# Fitting a Nanobody to a Herpetosiphon Deacylase

The target is an NAD-dependent protein deacylase from Herpetosiphon.

Target sequence: MTELFDQGLIATLRAARSLTILTGAGMSAESGIPTFRDSLTGLWNTFEIEQVASLAGYLQQPQAVWGWYHTHRQQILAVQPNLGHVALAQLEQHISSVTLITQNIDALHQRAGSSNVIELHGTIDTIRCSAGDHGISAWPDQPDLPLCAVCGAPLRPDVVWFGERLDLAKIQAAEFASQTCDVFLAIGTSGLVAPAATFPMTARAHRARLIDLNLEDTPLSRHARHRLRGPAAQLLPALVAATWPEA

Starting nanobody, numbered sequentially along the chain: QLQLQESGPGLVKPSETLSLTCTVSGGFIESYNYFWGWIRQPPGKGLEWIGDIYYNGIAFYNPSLENRVTISVDTSKNQFSLKLSSVTAADTAVYYCARIFSSPIFGPIVDVRGQGTLVTVSS

Computed backbone of the complex, before any changes:
């Protein structure tokens, strides 16, 4: 096996007691889930966001927008967690505390076996009432618009839409995990998504060793002690194998 | 309704520092889902992201500019600012401040933008 990883990185992971992981859209893209983020200029793309990613847009065309999310969920169900997702779940066998913070809504980390996942932007696995707090239920996997049994309003994806607030408890848990970890591993993130992009910087300020894994450099990359360039589905299994070789 | 307003000198001499302030009104700069950013458009060219800042002071910069740019935030004044040092004629542009929202599907997008201010670098 070629030496892909510097020995300082290997030693750091072997000694780690507390690992915080941040994953972004790049992780899911390697499983075949499309992304819309392709450059720094993507900050200007607001073309139809409000139609498919806001409560107001949903309520104007609820069947059409539901259909769009149903199709997106079917695309997610048609793919598998990649070997990178599996490798991240395997880290829980070697490091006593592993917290995984994800920008993604696809639940691929949970499907791969990760047990401590903070989904900052919600999940495509559940739905809730669009009009009030009437509980959370599983996604019904149907093309027809589901309605709330309590009030008759459309049910909606349990994802964070344009203008909506993030769950403060999730933010506080992610900040705590970032402030207290020995090692912070950022994977497939653009470095442009709030608040997620701030967590690696918080960890570095609290003396964690920051590792950046991405296909290309991002605004985060210059702050990382270790930079790994390549697909997460290839690099993460290789890193686990190099760090904890089986006897 | 949240509004952003740029302020600062419209003329800067070469080699000096360009300095702009963005004032946020109708809302608070301290927010969990937003970065506060600077973008510019040189004459006849596309938009260029300069950098952005979270309300707690953590900032990210365009790698092509990072040696010359500083963005700062003052939550007590509800303002954030841009300093770009050692300017040349290539830095002549319309400068915009922006609030940047994170979409889990579409990534970061600008949801509120200032009107823009022309800054000319002239010898």

Every structure and binding outcome here comes from computation, with no experimental measurement behind it.

## Trial 1

Q: What do F60I, S102F, I109P and V110S do to the starting design, our first reference?

A: The variant ranks worse and is dropped. In the reference, binder Phe60 rests against target Ala197, Met201, Pro219 and Leu220, while binder Ser102, Ile109 and Val110 also make contacts. The variant cannot be placed reliably, so no single mutation can be blamed.

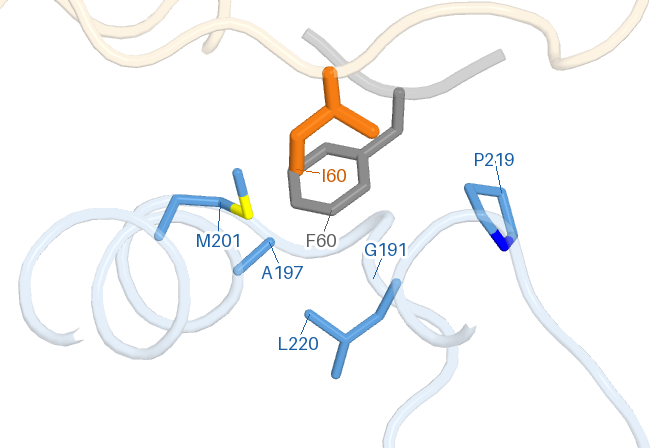
F60I near target Ala197, Met201, Pro219 and Leu220, with the old side chain gray, the new one orange and target residues blue. In every panel, a dashed line is a polar contact in that particular model; a bond that most other predictions lack is treated as absent in the text.

## Trial 2

Q: How does F106W, in the binder's CDR3 loop, fare?

A: Predicted affinity decreases, so Phe106 stays. Its ring sits among target Phe36, Ile49, Val52 and Trp68. Tryptophan may be too large for that hydrophobic space, though the variant's modelled position is too uncertain to tell.

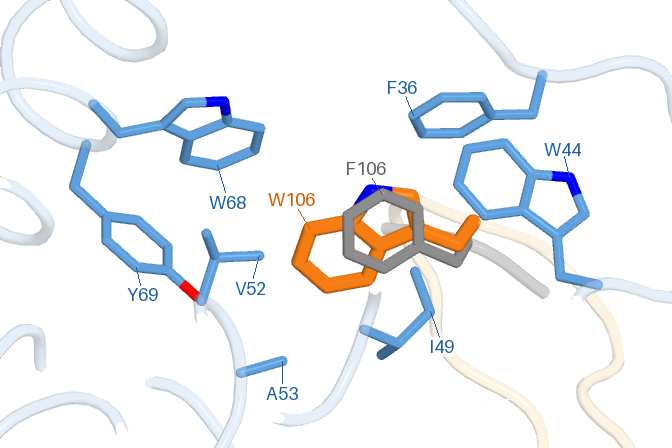
F106W among target Phe36, Ile49, Val52 and Trp68.

## Trial 3

Q: What happens when S102G removes a CDR3 side chain?

A: The design ranks far better and becomes the reference. Ser102 touches target Val193 and hydrogen-bonds to the backbone of target Ala194, whereas glycine only grazes target His121 and Val193. These contacts do not explain the gain. Perhaps glycine's small size and flexible backbone let the loop settle more comfortably.

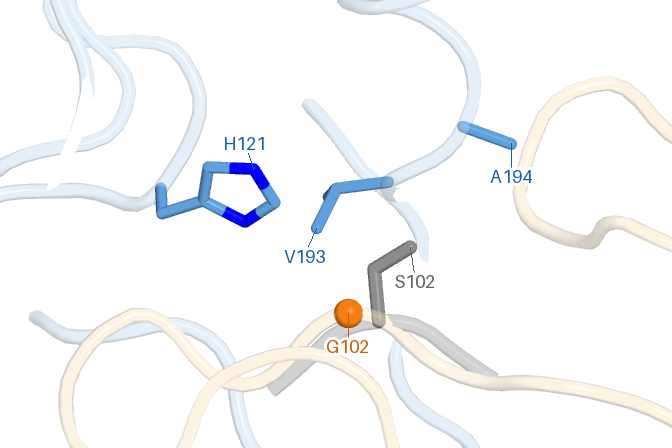
S102G beside target His121, Val193 and Ala194.

## Trial 4

Q: What comes of pairing Y61F with P108K?

A: Predicted affinity decreases sharply, and neither is kept. Binder Tyr61 only brushes target Pro219, while binder Pro108 lies against target Leu192. A charged, flexible lysine may suit that nonpolar spot poorly, but the mutations are not separated and the variant has no dependable pose.

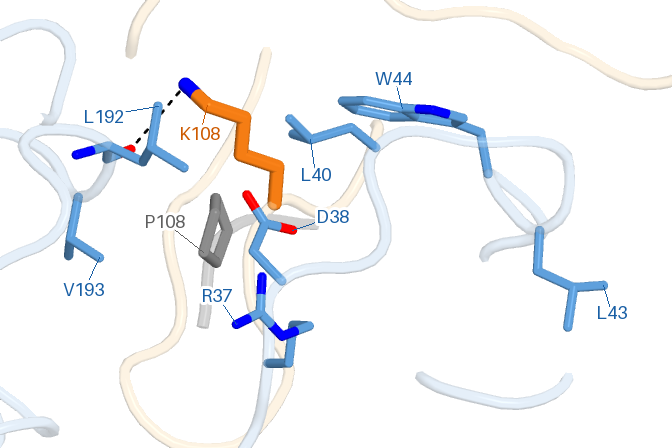
P108K near target Arg37, Leu40, Leu43 and Leu192.

## Trial 5

Q: Does P104A change the ranking?

A: It ranks about the same, and the reference stands. Binder Pro104 contacts target Ile105 and His121, and alanine retains only the histidine. The proline ring appears dispensable here.

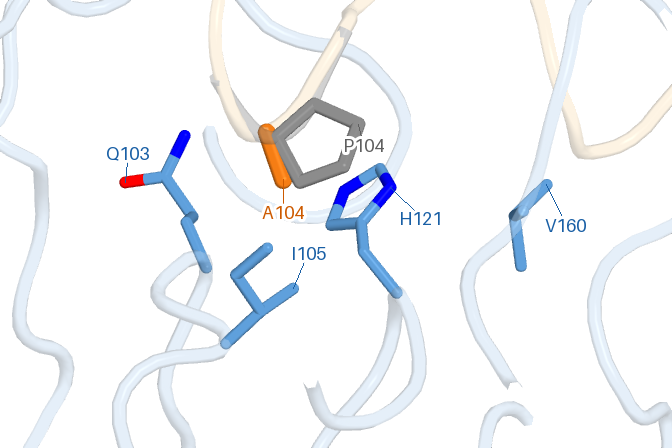
P104A with target Gln103, Ile105, His121 and Val160.

## Trial 6

Q: What is the effect of adding a negative charge with I109D?

A: The variant ranks worse and is set aside. Ile109 leans on target Thr46, Ile49 and Phe162, but aspartate only skims target Leu43, Thr46 and Phe162. Binder Phe101 also loses target Val160. A carboxylate is probably a poor match for these largely nonpolar neighbors.

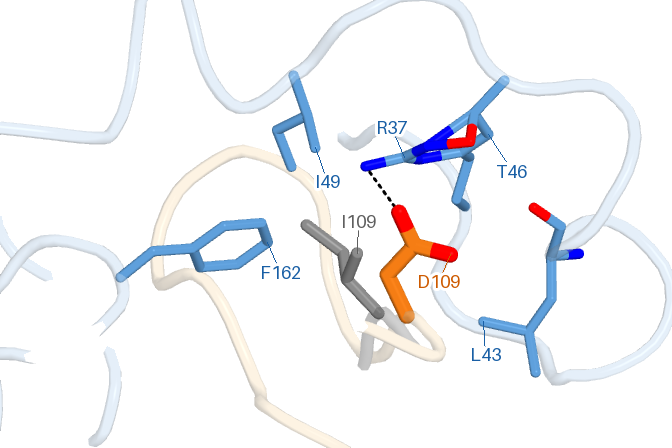
I109D near target Leu43, Thr46, Ile49 and Phe162.

## Trial 7

Q: How do F101W, P104A, I109V and D111W perform together?

A: Predicted affinity increases, and all four enter the reference. Asp111 has no stable partner, whereas Trp111 reaches target Asn45, Ile49, Glu50 and Phe162. Trp101 keeps target Trp161 and Phe162 while trading Val160 for Ala53. Binder position 104 shifts from target Ile105 and His121 to Gln103 and Asn104, and position 109 from target Thr46, Ile49 and Phe162 to Asn45. The added aromatic surface plausibly helps, though the credit belongs to the group.

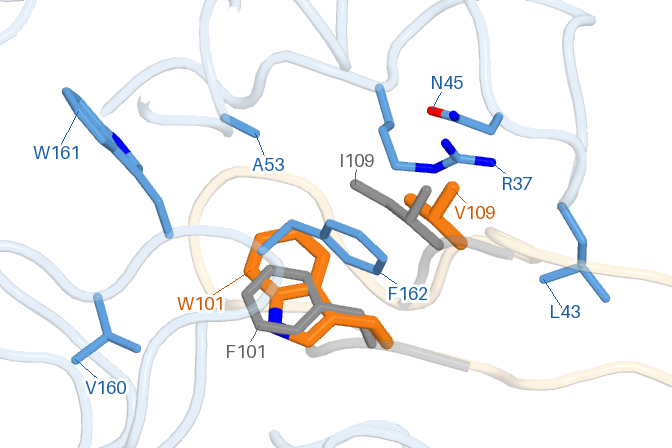
F101W and I109V with target Asn45, Ala53, Trp161 and Phe162.

## Trial 8

Q: What if G102S, A104P, V109I and W111D restore four starting residues?

A: The result ranks far worse, so the reference holds. Asp111 keeps only target Phe162 from the tryptophan's broad footprint. Ser102 hydrogen-bonds to the backbone of target Leu192, Pro104 swaps target Asn104 for His121, and Ile109 leaves target Asn45 for Thr46 and Ile49. Binder Trp101 remains but loses target Ala53, and evidently cannot sustain the earlier gains alone.

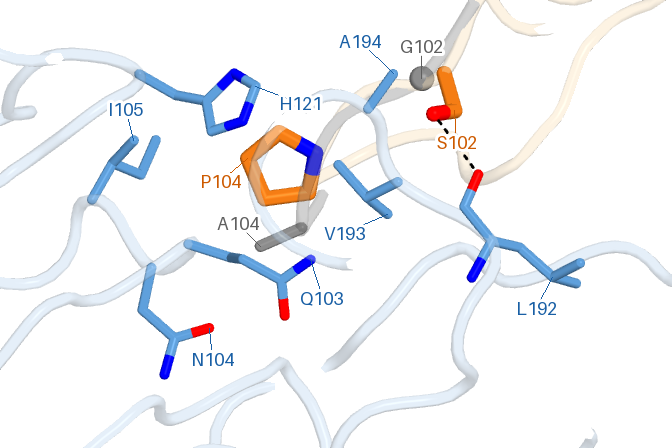
A104P and G102S near target Gln103, His121, Leu192 and Val193.

## Trial 9

Q: Where do the conservative mutations Y54F and I105L lead?

A: The pair ranks better and is carried forward. Phe54 touches target Ala194, Pro195 and Thr198 just as tyrosine does. Binder Leu105 preserves a backbone hydrogen bond with target Phe36, while its side-chain contacts move from target Phe36 and Ile105 to Trp68 and His72. Leucine's branching may fit those rings better, but either mutation could be responsible.

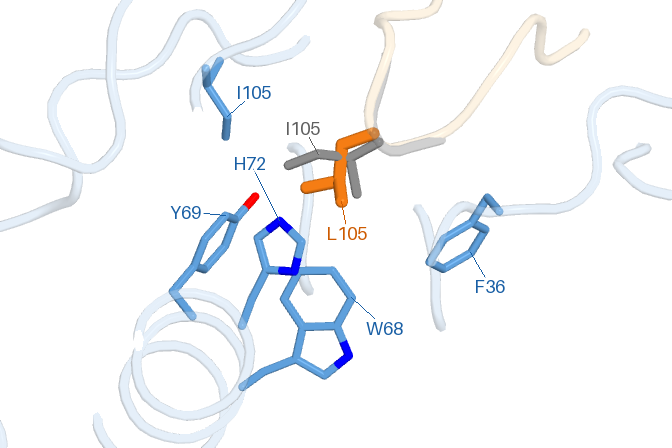
Binder I105L among target Phe36, Trp68, His72 and Ile105.

## Trial 10

Q: What does F35I do in CDR1?

A: Predicted affinity decreases, and Phe35 is retained. Its ring spans target Leu192, Val193, Ala194, Ala197 and Thr198, while isoleucine misses Ala197 and Thr198. Contacts elsewhere are both gained and lost. This patch seems to need reach as well as hydrophobicity.

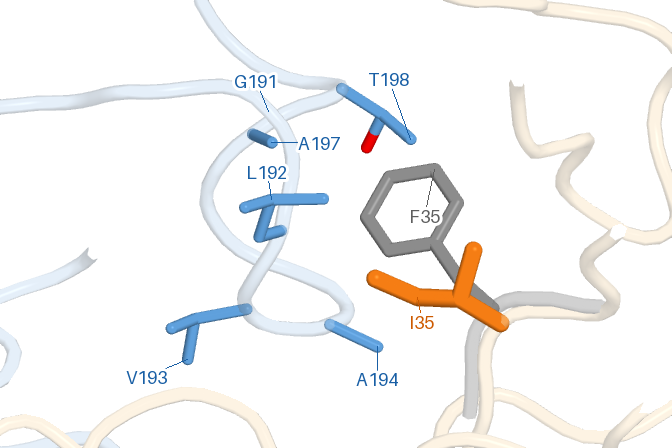
F35I beside target Leu192, Val193, Ala194, Ala197 and Thr198.

## Trial 11

Q: And if Y32N accompanies F35I?

A: This combination ranks far worse and is discarded. Tyr32 rests on target Ile171, whereas asparagine makes only glancing contacts there and nearby. Ile35 now holds just target Ala194, and binder Val110 loses its backbone hydrogen bond with target Asn45. The drop exceeds that of F35I alone, suggesting that Tyr32 helps seat the binder.

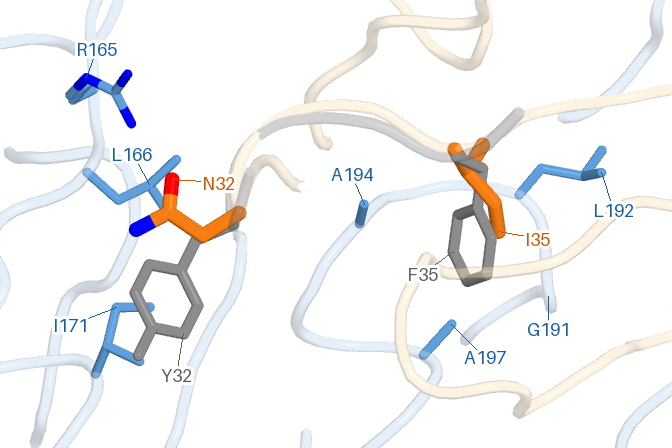
F35I and Y32N with target Leu166, Ile171, Leu192 and Ala194.

## Trial 12

Q: How does the design respond to Y34L and I58D?

A: Predicted affinity decreases steeply, leaving the reference unchanged. Binder Tyr34 lies against target Phe162, and binder Ile58 against target Thr198 and Met201. Their replacements scarcely reach those partners, and the hydrogen bond to target Asn45 disappears. Losing a ring, placing a charge beside methionine, or both could account for the result.

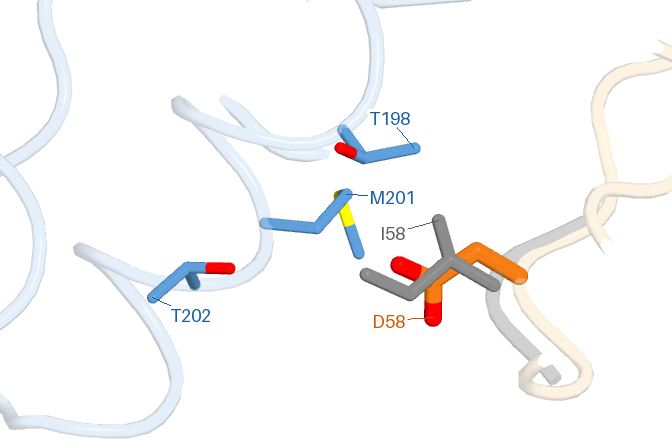
I58D near target Thr198, Met201 and Thr202.

## Trial 13

Q: What follows from combining L105I, V109I, V110I and W111D?

A: The set ranks worse and is not adopted. Binder Ile105 keeps the hydrogen bond to target Phe36, but Ile109 and Ile110 make only faint contacts, and the backbone bond to target Asn45 is lost. Asp111 gives up target Asn45, Ile49 and Glu50. Loosening along binder positions 109 to 111 is a likely cause.

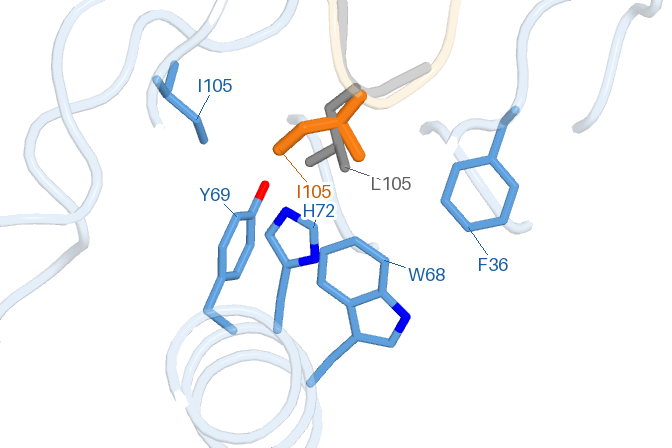
Binder L105I among target Phe36, Trp68, His72 and Ile105.

## Trial 14

Q: What does V109I do by itself?

A: Predicted affinity is essentially unchanged, and Val109 stays. Both side chains contact target Asn45 and Ile49, although binder Trp111 loses that isoleucine in the variant. This mutation alone is therefore unlikely to explain trials 8 and 13.

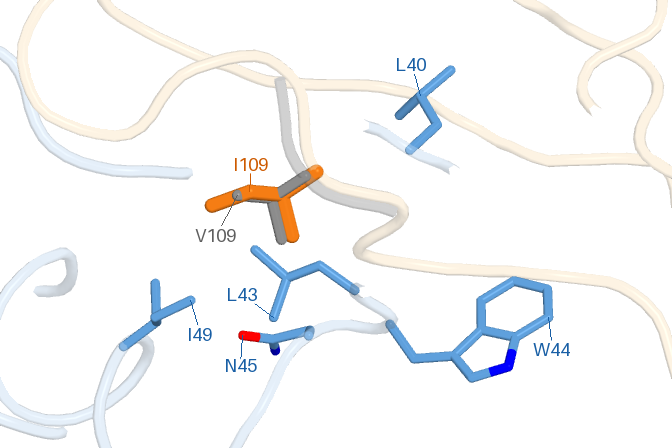
V109I beside target Trp44, Asn45 and Ile49.

## Trial 15

Q: How does S103R affect CDR3?

A: It ranks far worse and is rejected. Ser103 nestles against target His121, while arginine merely grazes target Ser190. Binder Asn33, Trp49 and Arg99 also lose target Leu166, Leu40 and Phe162, respectively. The long, charged side chain probably fails to fit and shifts the binder.

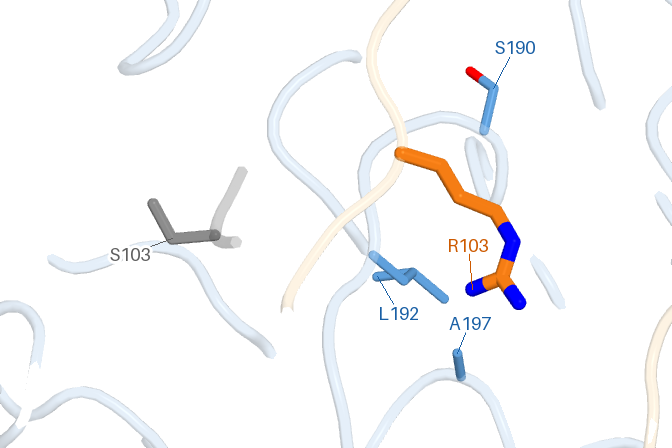
S103R near target Ser190, Leu192 and Ala197, with the old binder laid onto the new pose.

## What the target wants

The best design is the reference from trial 9, carrying Y54F, F101W, S102G, P104A, I105L, I109V and D111W. It ranks far better than the start, and its interface is predicted with confidence.

Final sequence: QLQLQESGPGLVKPSETLSLTCTVSGGFIESYNYFWGWIRQPPGKGLEWIGDIFYNGIAFYNPSLENRVTISVDTSKNQFSLKLSSVTAADTAVYYCARIWGSALFGPVVWVRGQGTLVTVSS

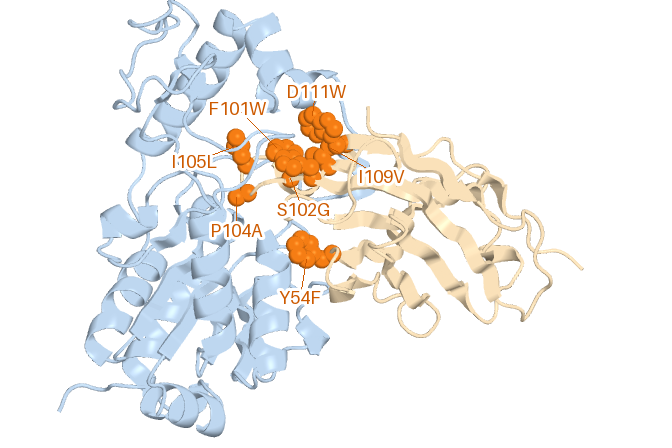
The final complex, with the target pale blue, the binder pale orange and side chains that differ from the start as orange spheres.

The predictions favor a CDR3 with small residues at positions 102 to 104, flanked by large hydrophobic ones. Gly102 gives the clearest individual gain, serine far outranks arginine at 103, and alanine and proline perform alike at 104. Binder Leu105 and Phe106 meet the aromatic patch around target Phe36 and Trp68, while binder Trp101 and Trp111 share target Phe162. The leucine and both tryptophans are supported only as parts of combinations. Position 109 accepts valine or isoleucine, and backbone hydrogen bonds tie binder positions 105 and 110 to target Phe36 and Asn45.

Elsewhere, the models favor keeping aromatic Tyr32, Tyr34 and Phe35 in CDR1 and nonpolar Phe54, Ile58 and Phe60 in CDR2, although only Phe35 is tested alone. The framework adds untested contacts around target Trp44 and a salt bridge from binder Glu66 to target Arg222.

The predictions argue against shrinking binder Phe35, enlarging Phe106, or placing arginine at 103 or aspartate at 109. Charges at binder positions 58 and 108 also look risky, though each is tried only alongside another mutation.